# Mutating a minibinder against a VapC family toxin

The target was a bacterial type II toxin-antitoxin system VapC family toxin.

Target sequence: MEILLDTCSLIWLVMGGGKLSKAAQSQIEKAKTVYVSSISSFEIAHAASRGSLELPCEPDAWFYDALEKHDLSEIHLSGKIAAASVKLPRIHKDPCDRFIIATAKLTGLAVVTGDHIFKEYDIPTLS

Starting binder sequence: MSLPVGRSMSAEAFLAFLRENGYASEDALRELRAVVDEVAAKGETTRRFLDLDLRDENGRMRPYTVYLVKKRGSITISVSLAPQ

Here is the predicted structure of the unmutated complex.
Amino acid sequence: MEILLDTCSLIWLVMGGGKLSKAAQSQIEKAKTVYVSSISSFEIAHAASRGSLELPCEPDAWFYDALEKHDLSEIHLSGKIAAASVKLPRIHKDPCDRFIIATAKLTGLAVVTGDHIFKEYDIPTLS
Amino acid sequence: MSLPVGRSMSAEAFLAFLRENGYASEDALRELRAVVDEVAAKGETTRRFLDLDLRDENGRMRPYTVYLVKKRGSITISVSLAPQ
């Protein structure tokens, strides 16, 4: 099974914080490929710029180092994903989460997330 | 000196670090060694989580999650506080 991490799950995997559930850990162990969206790099850089996330280096360097060290694969944000995100029901307003949800719908990937609102979009979620 | 939470290092360096600083019981070191050996033996296996009680900088035993990643024949380890 292949899975997609949301941004918080990526941060928890790489930096800790103790919020990655046992179920999520088990799915990460079993997955052949663990994906991350390019939009998570934007979210991490934005959080760093606001001071809400402290990083030891430039955000983009941190992101790609994390992909390398944790053997994660990037799914690039495409025009098709961006357009699909606009068509999602107006349950969740955050554009970045909507891009991740749209990525999951178009790829068929299950999303590892602690955010219950993802379940409202009729996509497989692991939490 | 404290556990390098959120940083990764080689499996052998991490085991040596725990032993040299007294952060792990002999039982915990044996358990971690066994998991490292198991991951090393698998042909394609890349990821494993393991909960261990490790000593923090104040001498208190705390639950930690140890995360092992095998990639290109190398095993790296990172550590974080375990979820409750």

All structures and binding effects reported here were computed, and none was measured.

## Step 1: V69L + S78T

Binder V69, on strand 3, rested against target H70, which binder S78, on strand 4, only grazed. Incorporating V69L + S78T was predicted to boost affinity, and the variant became the working design.

L69 stayed on H70, while T78 brushed target V14 as well as H70. The extra carbon on each side chain may have filled this patch better, though neither mutation was tested alone.

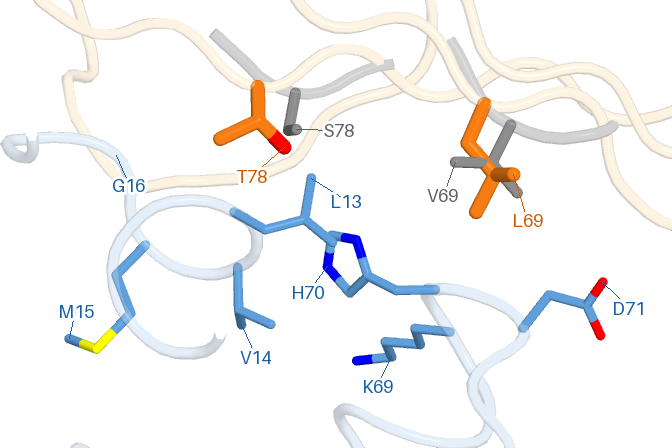
V69L + S78T near target V14 and H70, with old side chains in gray, new ones in orange and target residues in blue. In every panel, a dashed line is a polar contact in that particular model; a bond that most other predictions lack is treated as absent in the text.

## Step 2: R7S + F49Q + Y67E

Binder R7 had no steady contact. F49, on strand 2, lay against target L13, L20, Q25, I28 and E29, and Y67, on strand 3, against L13 and H70. Judged against the working design, the variant's predicted hold was far looser.

No reliable pose emerged. Replacing two aromatic rings with polar groups probably left target L13 and its neighbours without a nonpolar partner.

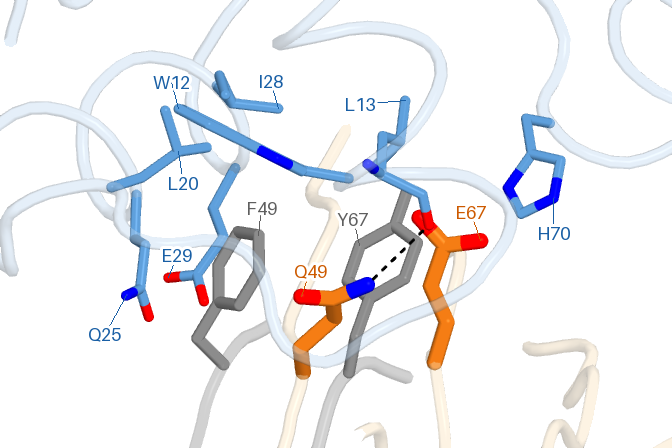
F49Q + Y67E beside target L13, L20, I28 and H70.

## Step 3: R47G + F49R

Binder R47, on strand 2, touched target I28 and held D71 through a salt bridge and a hydrogen bond to its backbone. F49 covered the patch around target L13. The computed effect of R47G + F49R on affinity was severely detrimental.

The variant could not be placed with confidence. Glycine offered D71 no charge, and arginine presumably suited the hydrophobic patch poorly.

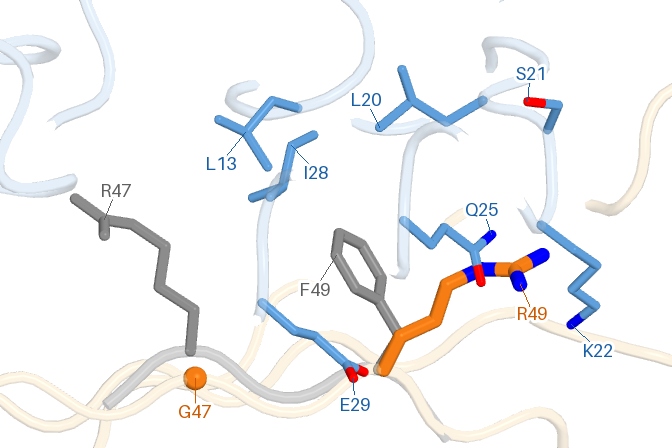
R47G + F49R laid onto the earlier pose, near target L13, Q25, I28 and E29.

## Step 4: Y67F + K71I

Binder Y67 contacted target L13 and H70, and binder K71 formed salt bridges with target E68 and D71. With Y67F + K71I installed, the binder was predicted to be roughly equivalent, so the working design stayed.

F67 kept H70, and I71 leaned on D71 without a charge. Binder L81 gained a backbone hydrogen bond with target G17. The hydroxyl and the lysine's salt bridges seemed dispensable, unless gains masked their loss.

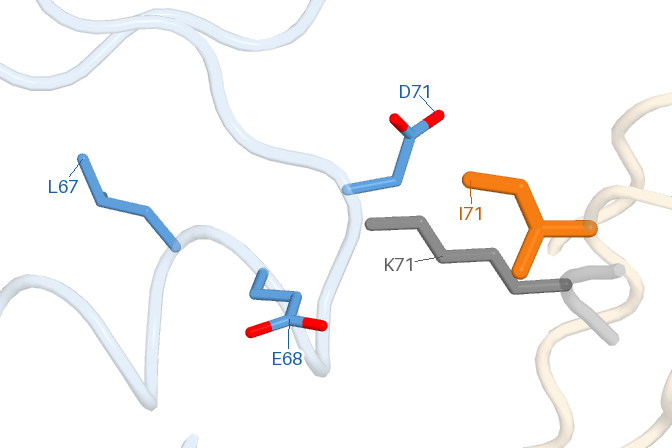
K71I next to target E68 and D71.

## Step 5: S80G

Binder S80, in a loop, sat against target G16. In terms of predicted binding, S80G made the binder far superior to the working design, and it was carried forward.

G80 only skimmed target M15 and G16, but binder T65 now reached G17 and G18, and T45 hydrogen-bonded to D71. Binder R47 and K71 lost their salt bridges to D71. Removing the side chain may have let the binder settle more comfortably against the target's glycine-rich loop.

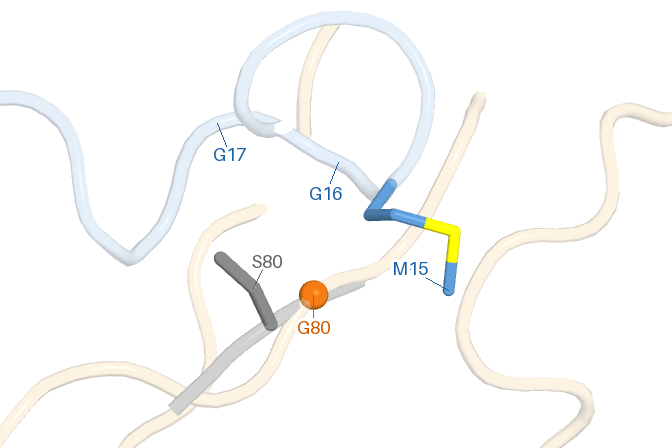
S80G facing target M15, G16 and G17.

## Step 6: Y67V

Binder Y67 now spanned target L13, G16 and H70. Incorporating Y67V was predicted to reduce affinity sharply.

V67 just reached L13, and binder T45 lost target D71. Valine was probably too short to cover this surface, and the returning salt bridges from binder R47 and K71 to D71 did not compensate.

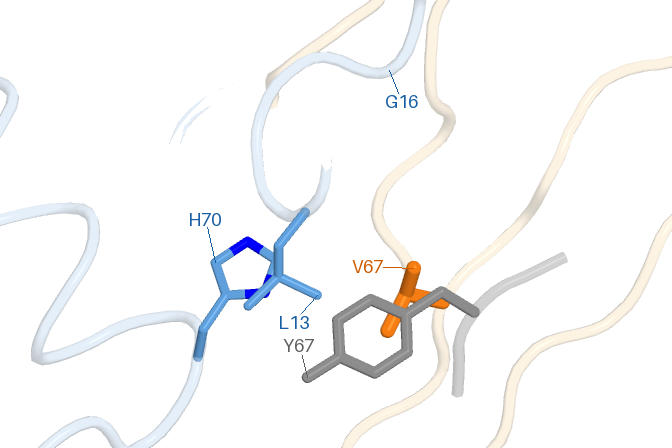
Y67V with target L13, G16 and H70.

## Step 7: Y67M + V79M + L81M

Binder Y67 lay on target L13, G16 and H70. V79 lightly touched target M15 and G16, and loop residue L81 grazed G18 and K19. Against the working design, the variant's modelled hold was firmer, and all three mutations were adopted.

The pose shifted. M67 kept H70 and M79 had no steady contact, while M81 nestled against M15 and made backbone hydrogen bonds with M15 and G17. Binder G6 and S8 picked up target K69, and R47 bonded to the backbone of A31. The new backbone pairing plausibly helped, but no single mutation could be credited.

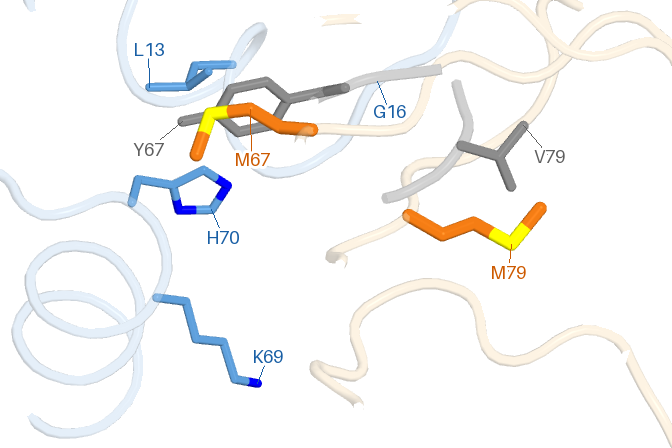
Y67M + V79M near target L13, G16, K69 and H70.

## Step 8: R7E + K71E + M81W

Binder R7 brushed target K69, binder K71 formed a salt bridge with target D71, and M81 gripped M15 and G17. The expected effect of R7E + K71E + M81W on affinity was strongly detrimental.

No dependable pose was found. Glutamate may have been repelled by D71, and tryptophan may have crowded the target loop.

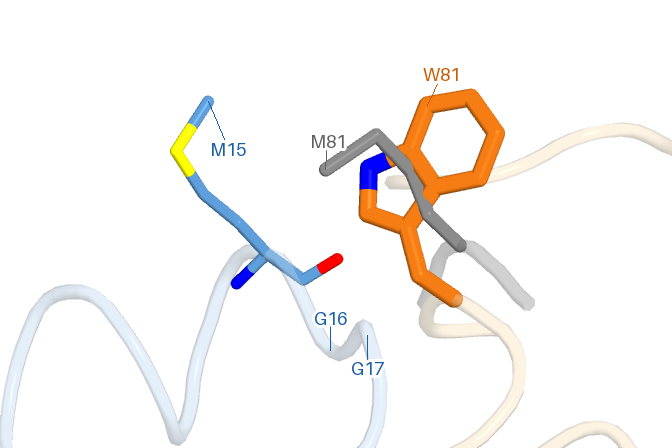
M81W laid onto the earlier pose, beside target M15, G16 and G17.

## Step 9: L52I + M67L + L69V

Binder L52 had no steady contact, M67 rested on target H70, and L69 on target D71. With L52I + M67L + L69V installed, the binder was modelled as far inferior.

In a shifted pose, I52 still made no lasting contact, L67 lay on target L13 and G16, and V69 only skimmed K69 and H70. Binder G6, R47 and M81 each lost a hydrogen bond. The shorter side chains at 67 and 69 probably supported the earlier arrangement less well.

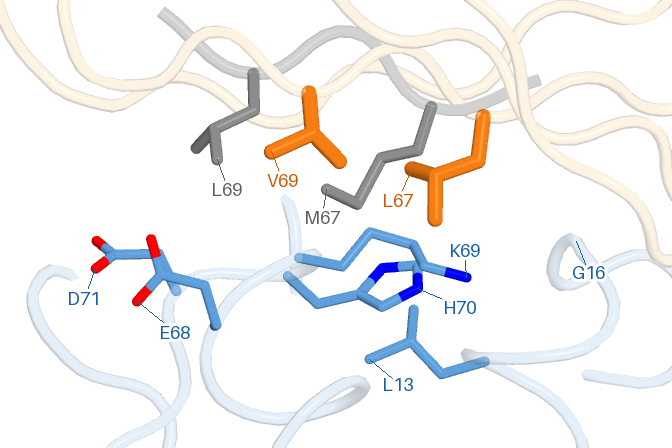
M67L + L69V near target L13, G16, H70 and D71.

## Step 10: G6F + R47K

The backbone of binder G6, on strand 1, hydrogen-bonded to target K69. R47 bonded to the backbones of target A31, H70 and D71, touched V34 and paired with the charge of D71. For target binding, G6F + R47K was predicted to leave the binder on par with the working design, which was retained.

The pose moved, and F6 spread over target V14, D65, A66, K69 and H70. K47 kept the salt bridge but none of the backbone bonds. The added packing may have offset that loss.

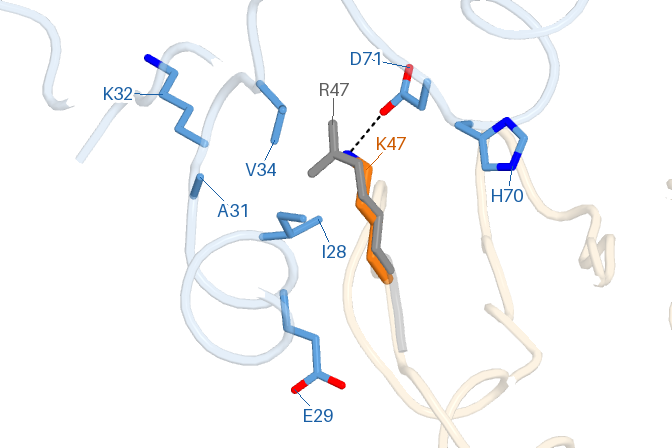
R47K among target A31, V34, H70 and D71.

## Step 11: L69V + T78S + M81L

Binder L69 leaned on target D71, T78 grazed K69 and H70, and M81 held M15 and G17. Incorporating L69V + T78S + M81L, three reversions, was predicted to lower affinity.

V69 lay on H70, and S78 kept the same light contacts. L81 lost the backbone bonds and merely brushed the loop, while binder G6 released target K69. These losses apparently outweighed new salt bridges from binder K71 and R72 to target E68.

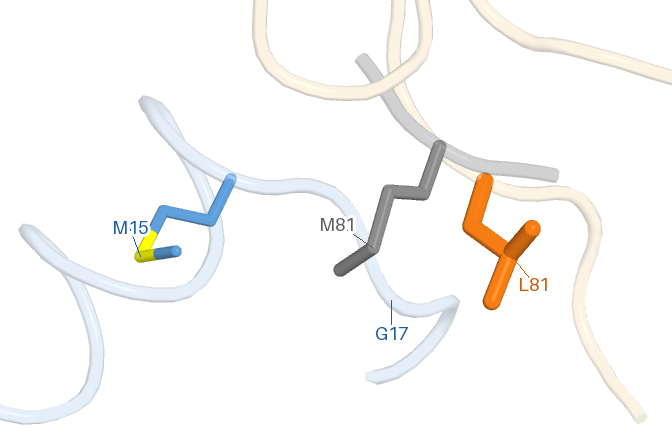
M81L beside target M15 and G17.

## Step 12: G6L + R7Q + T78V

Binder G6 bonded to target K69 through its backbone, R7 grazed K69, and T78 grazed K69 and H70. Judged against the working design, the variant's computed hold was looser.

L6 had no steady contact, Q7 still brushed K69, and V78 sat more fully on K69 and H70. Binder A82 gained backbone bonds to the target loop, but M81 lost its bond to G17 and R47 those to A31 and H70. The net loss of hydrogen bonds was a plausible cause.

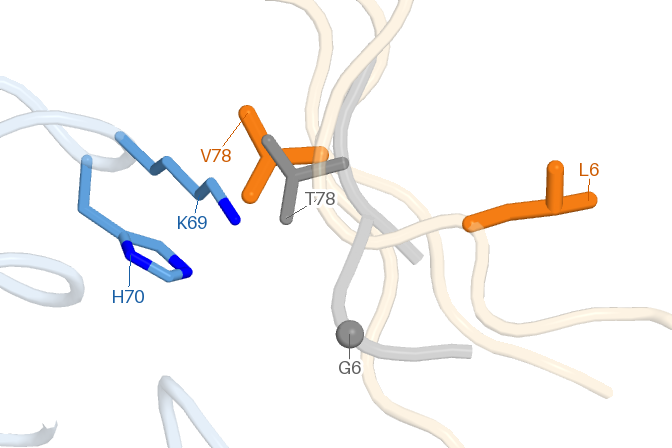
G6L + T78V near target K69 and H70, with the old binder laid onto the new pose.

## Step 13: R47T

Binder R47 tied together target A31, V34, H70 and D71. The predicted effect of R47T on affinity was heavily detrimental.

The binder took a different pose, with T47 touching target H76 and bonding to its backbone. Short and uncharged, threonine presumably could not anchor the original site. This single mutation gave the clearest evidence for the value of R47.

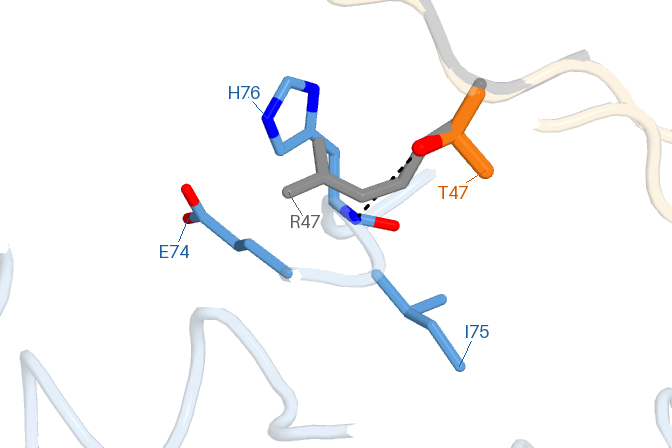
R47T near target E74, I75 and H76, with the old binder laid onto the new pose.

## Step 14: T45N + R48M

Binder T45, in a loop, made slight contact with target D71, as R48 did with target E29. With T45N + R48M installed, the binder was expected to be much inferior.

N45 and M48 kept those slight contacts, while binder G6 lost target K69 and P83 lost G17. Removing a positive charge near E29 may have mattered, but the contacts did not explain so large a drop.

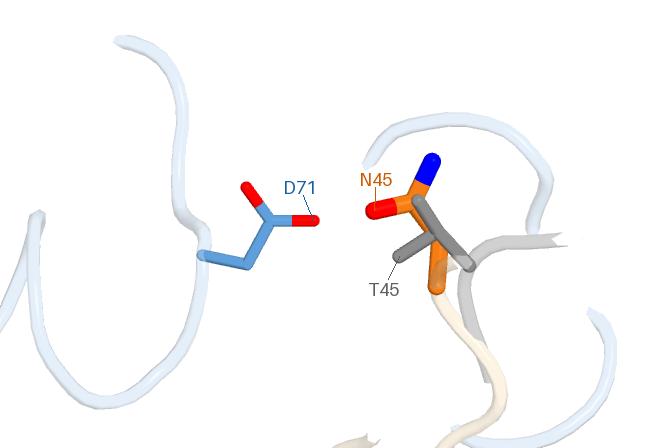
T45N next to target D71.

## Step 15: R48M + F49T + D51Q

Binder R48 grazed target E29. F49 covered L13, Q25, I28 and E29 and bonded to E29 through its backbone, and D51 formed a salt bridge with target K22. In terms of modelled binding, R48M + F49T + D51Q made the binder far inferior to the working design.

No pose could be trusted. Losing the ring and the salt bridge were likely causes, although R48M had also featured in the previous step's drop.

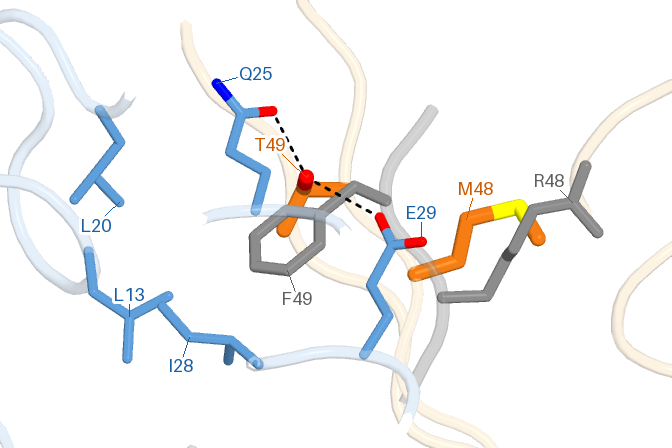
F49T + R48M beside target L13, Q25, I28 and E29.

## Step 16: R47N + L69Y + M81N

Binder R47 and L69 both engaged target D71, with R47 also reaching A31, V34 and H70. M81 held target M15 and G17. Incorporating R47N + L69Y + M81N was predicted to cut affinity greatly.

In a displaced pose, N47 touched target I28 and hydrogen-bonded to H70, Y69 lay on K69 and H70, and N81 only skimmed the loop. Giving up both the charge pair at 47 and the backbone bonds at 81 probably cost more than the new contacts returned.

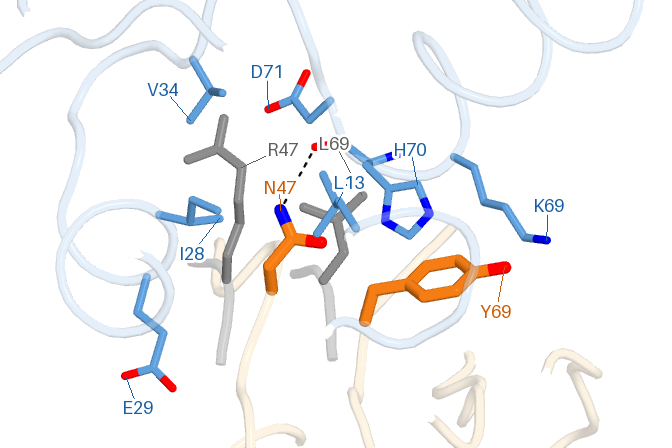
R47N + L69Y among target I28, K69, H70 and D71.

## Step 17: G6Q + A82N

Binder G6 made its backbone bond to target K69, and A82 brushed target G17. Compared with the working design, the variant's predicted hold was much looser.

Q6 lay on target D65, A66 and K69, and N82 had no steady contact. The pose shifted, bringing the binder's N-terminus onto target L53 and E54, while R47 lost its bond to A31 and M81 its bond to M15. The new contacts seemed poor substitutes for those anchors.

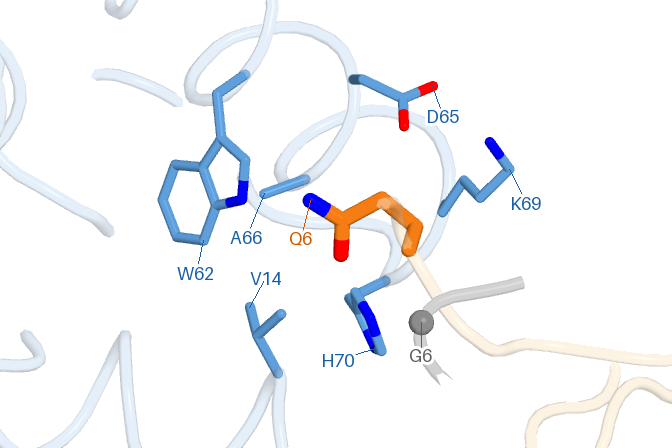
G6Q near target D65, A66 and K69.

## Step 18: F49Y + P83A

Binder F49 covered target L13, Q25, I28 and E29, and P83 rested on target G17. The computed effect of F49Y + P83A on affinity was detrimental.

Y49 kept those contacts and added a hydrogen bond to target H70, while A83 only grazed G17 and G18. Burying a hydroxyl or losing proline's packing and rigidity could each have been responsible.

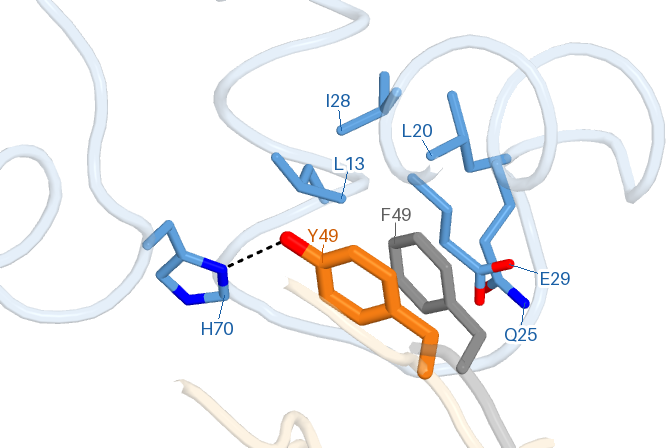
F49Y among target L13, Q25, I28, E29 and H70.

## The final design and what the target favors

The best design came from step 7 and carried Y67M + V69L + S78T + V79M + S80G + L81M. It had a confidently modelled interface and was predicted to bind far better than the start.

Final binder sequence: MSLPVGRSMSAEAFLAFLRENGYASEDALRELRAVVDEVAAKGETTRRFLDLDLRDENGRMRPYTVMLLKKRGSITITMGMAPQ

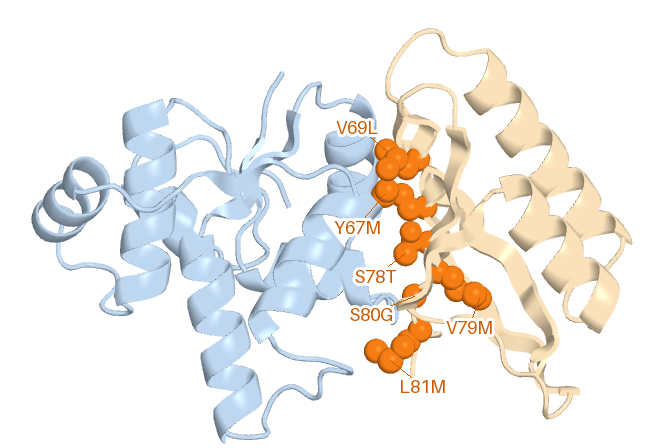
The whole final complex, with the target in pale blue, the binder in pale orange and side chains that differ from the start as orange spheres.

The predictions favored two anchors on binder strand 2. Position 47 needed a long, positive side chain for target D71, with arginine also bonding to nearby backbone and lysine tolerated alongside G6F. Position 49 favored phenylalanine over target L13 and I28, although it was never mutated alone. Binder D51 added a salt bridge to target K22.

On strand 3, the predictions favored methionine or an aromatic ring at binder position 67, able to reach target H70, and leucine at 69. Against the target loop from M15 to G18, glycine at binder position 80 gave the largest isolated gain, and methionine at 81 accompanied backbone pairing. Binder G6 and S8 held target K69 at the edge.

The predictions argued against short or neutral residues at binder position 47 and valine at 67. On the weaker evidence of combined mutations, they also disfavored polar replacements at 49, an acid at 71 facing target D71, and tryptophan or asparagine at 81. Extra contacts seldom helped when the existing hydrogen bonds to the target were lost in exchange.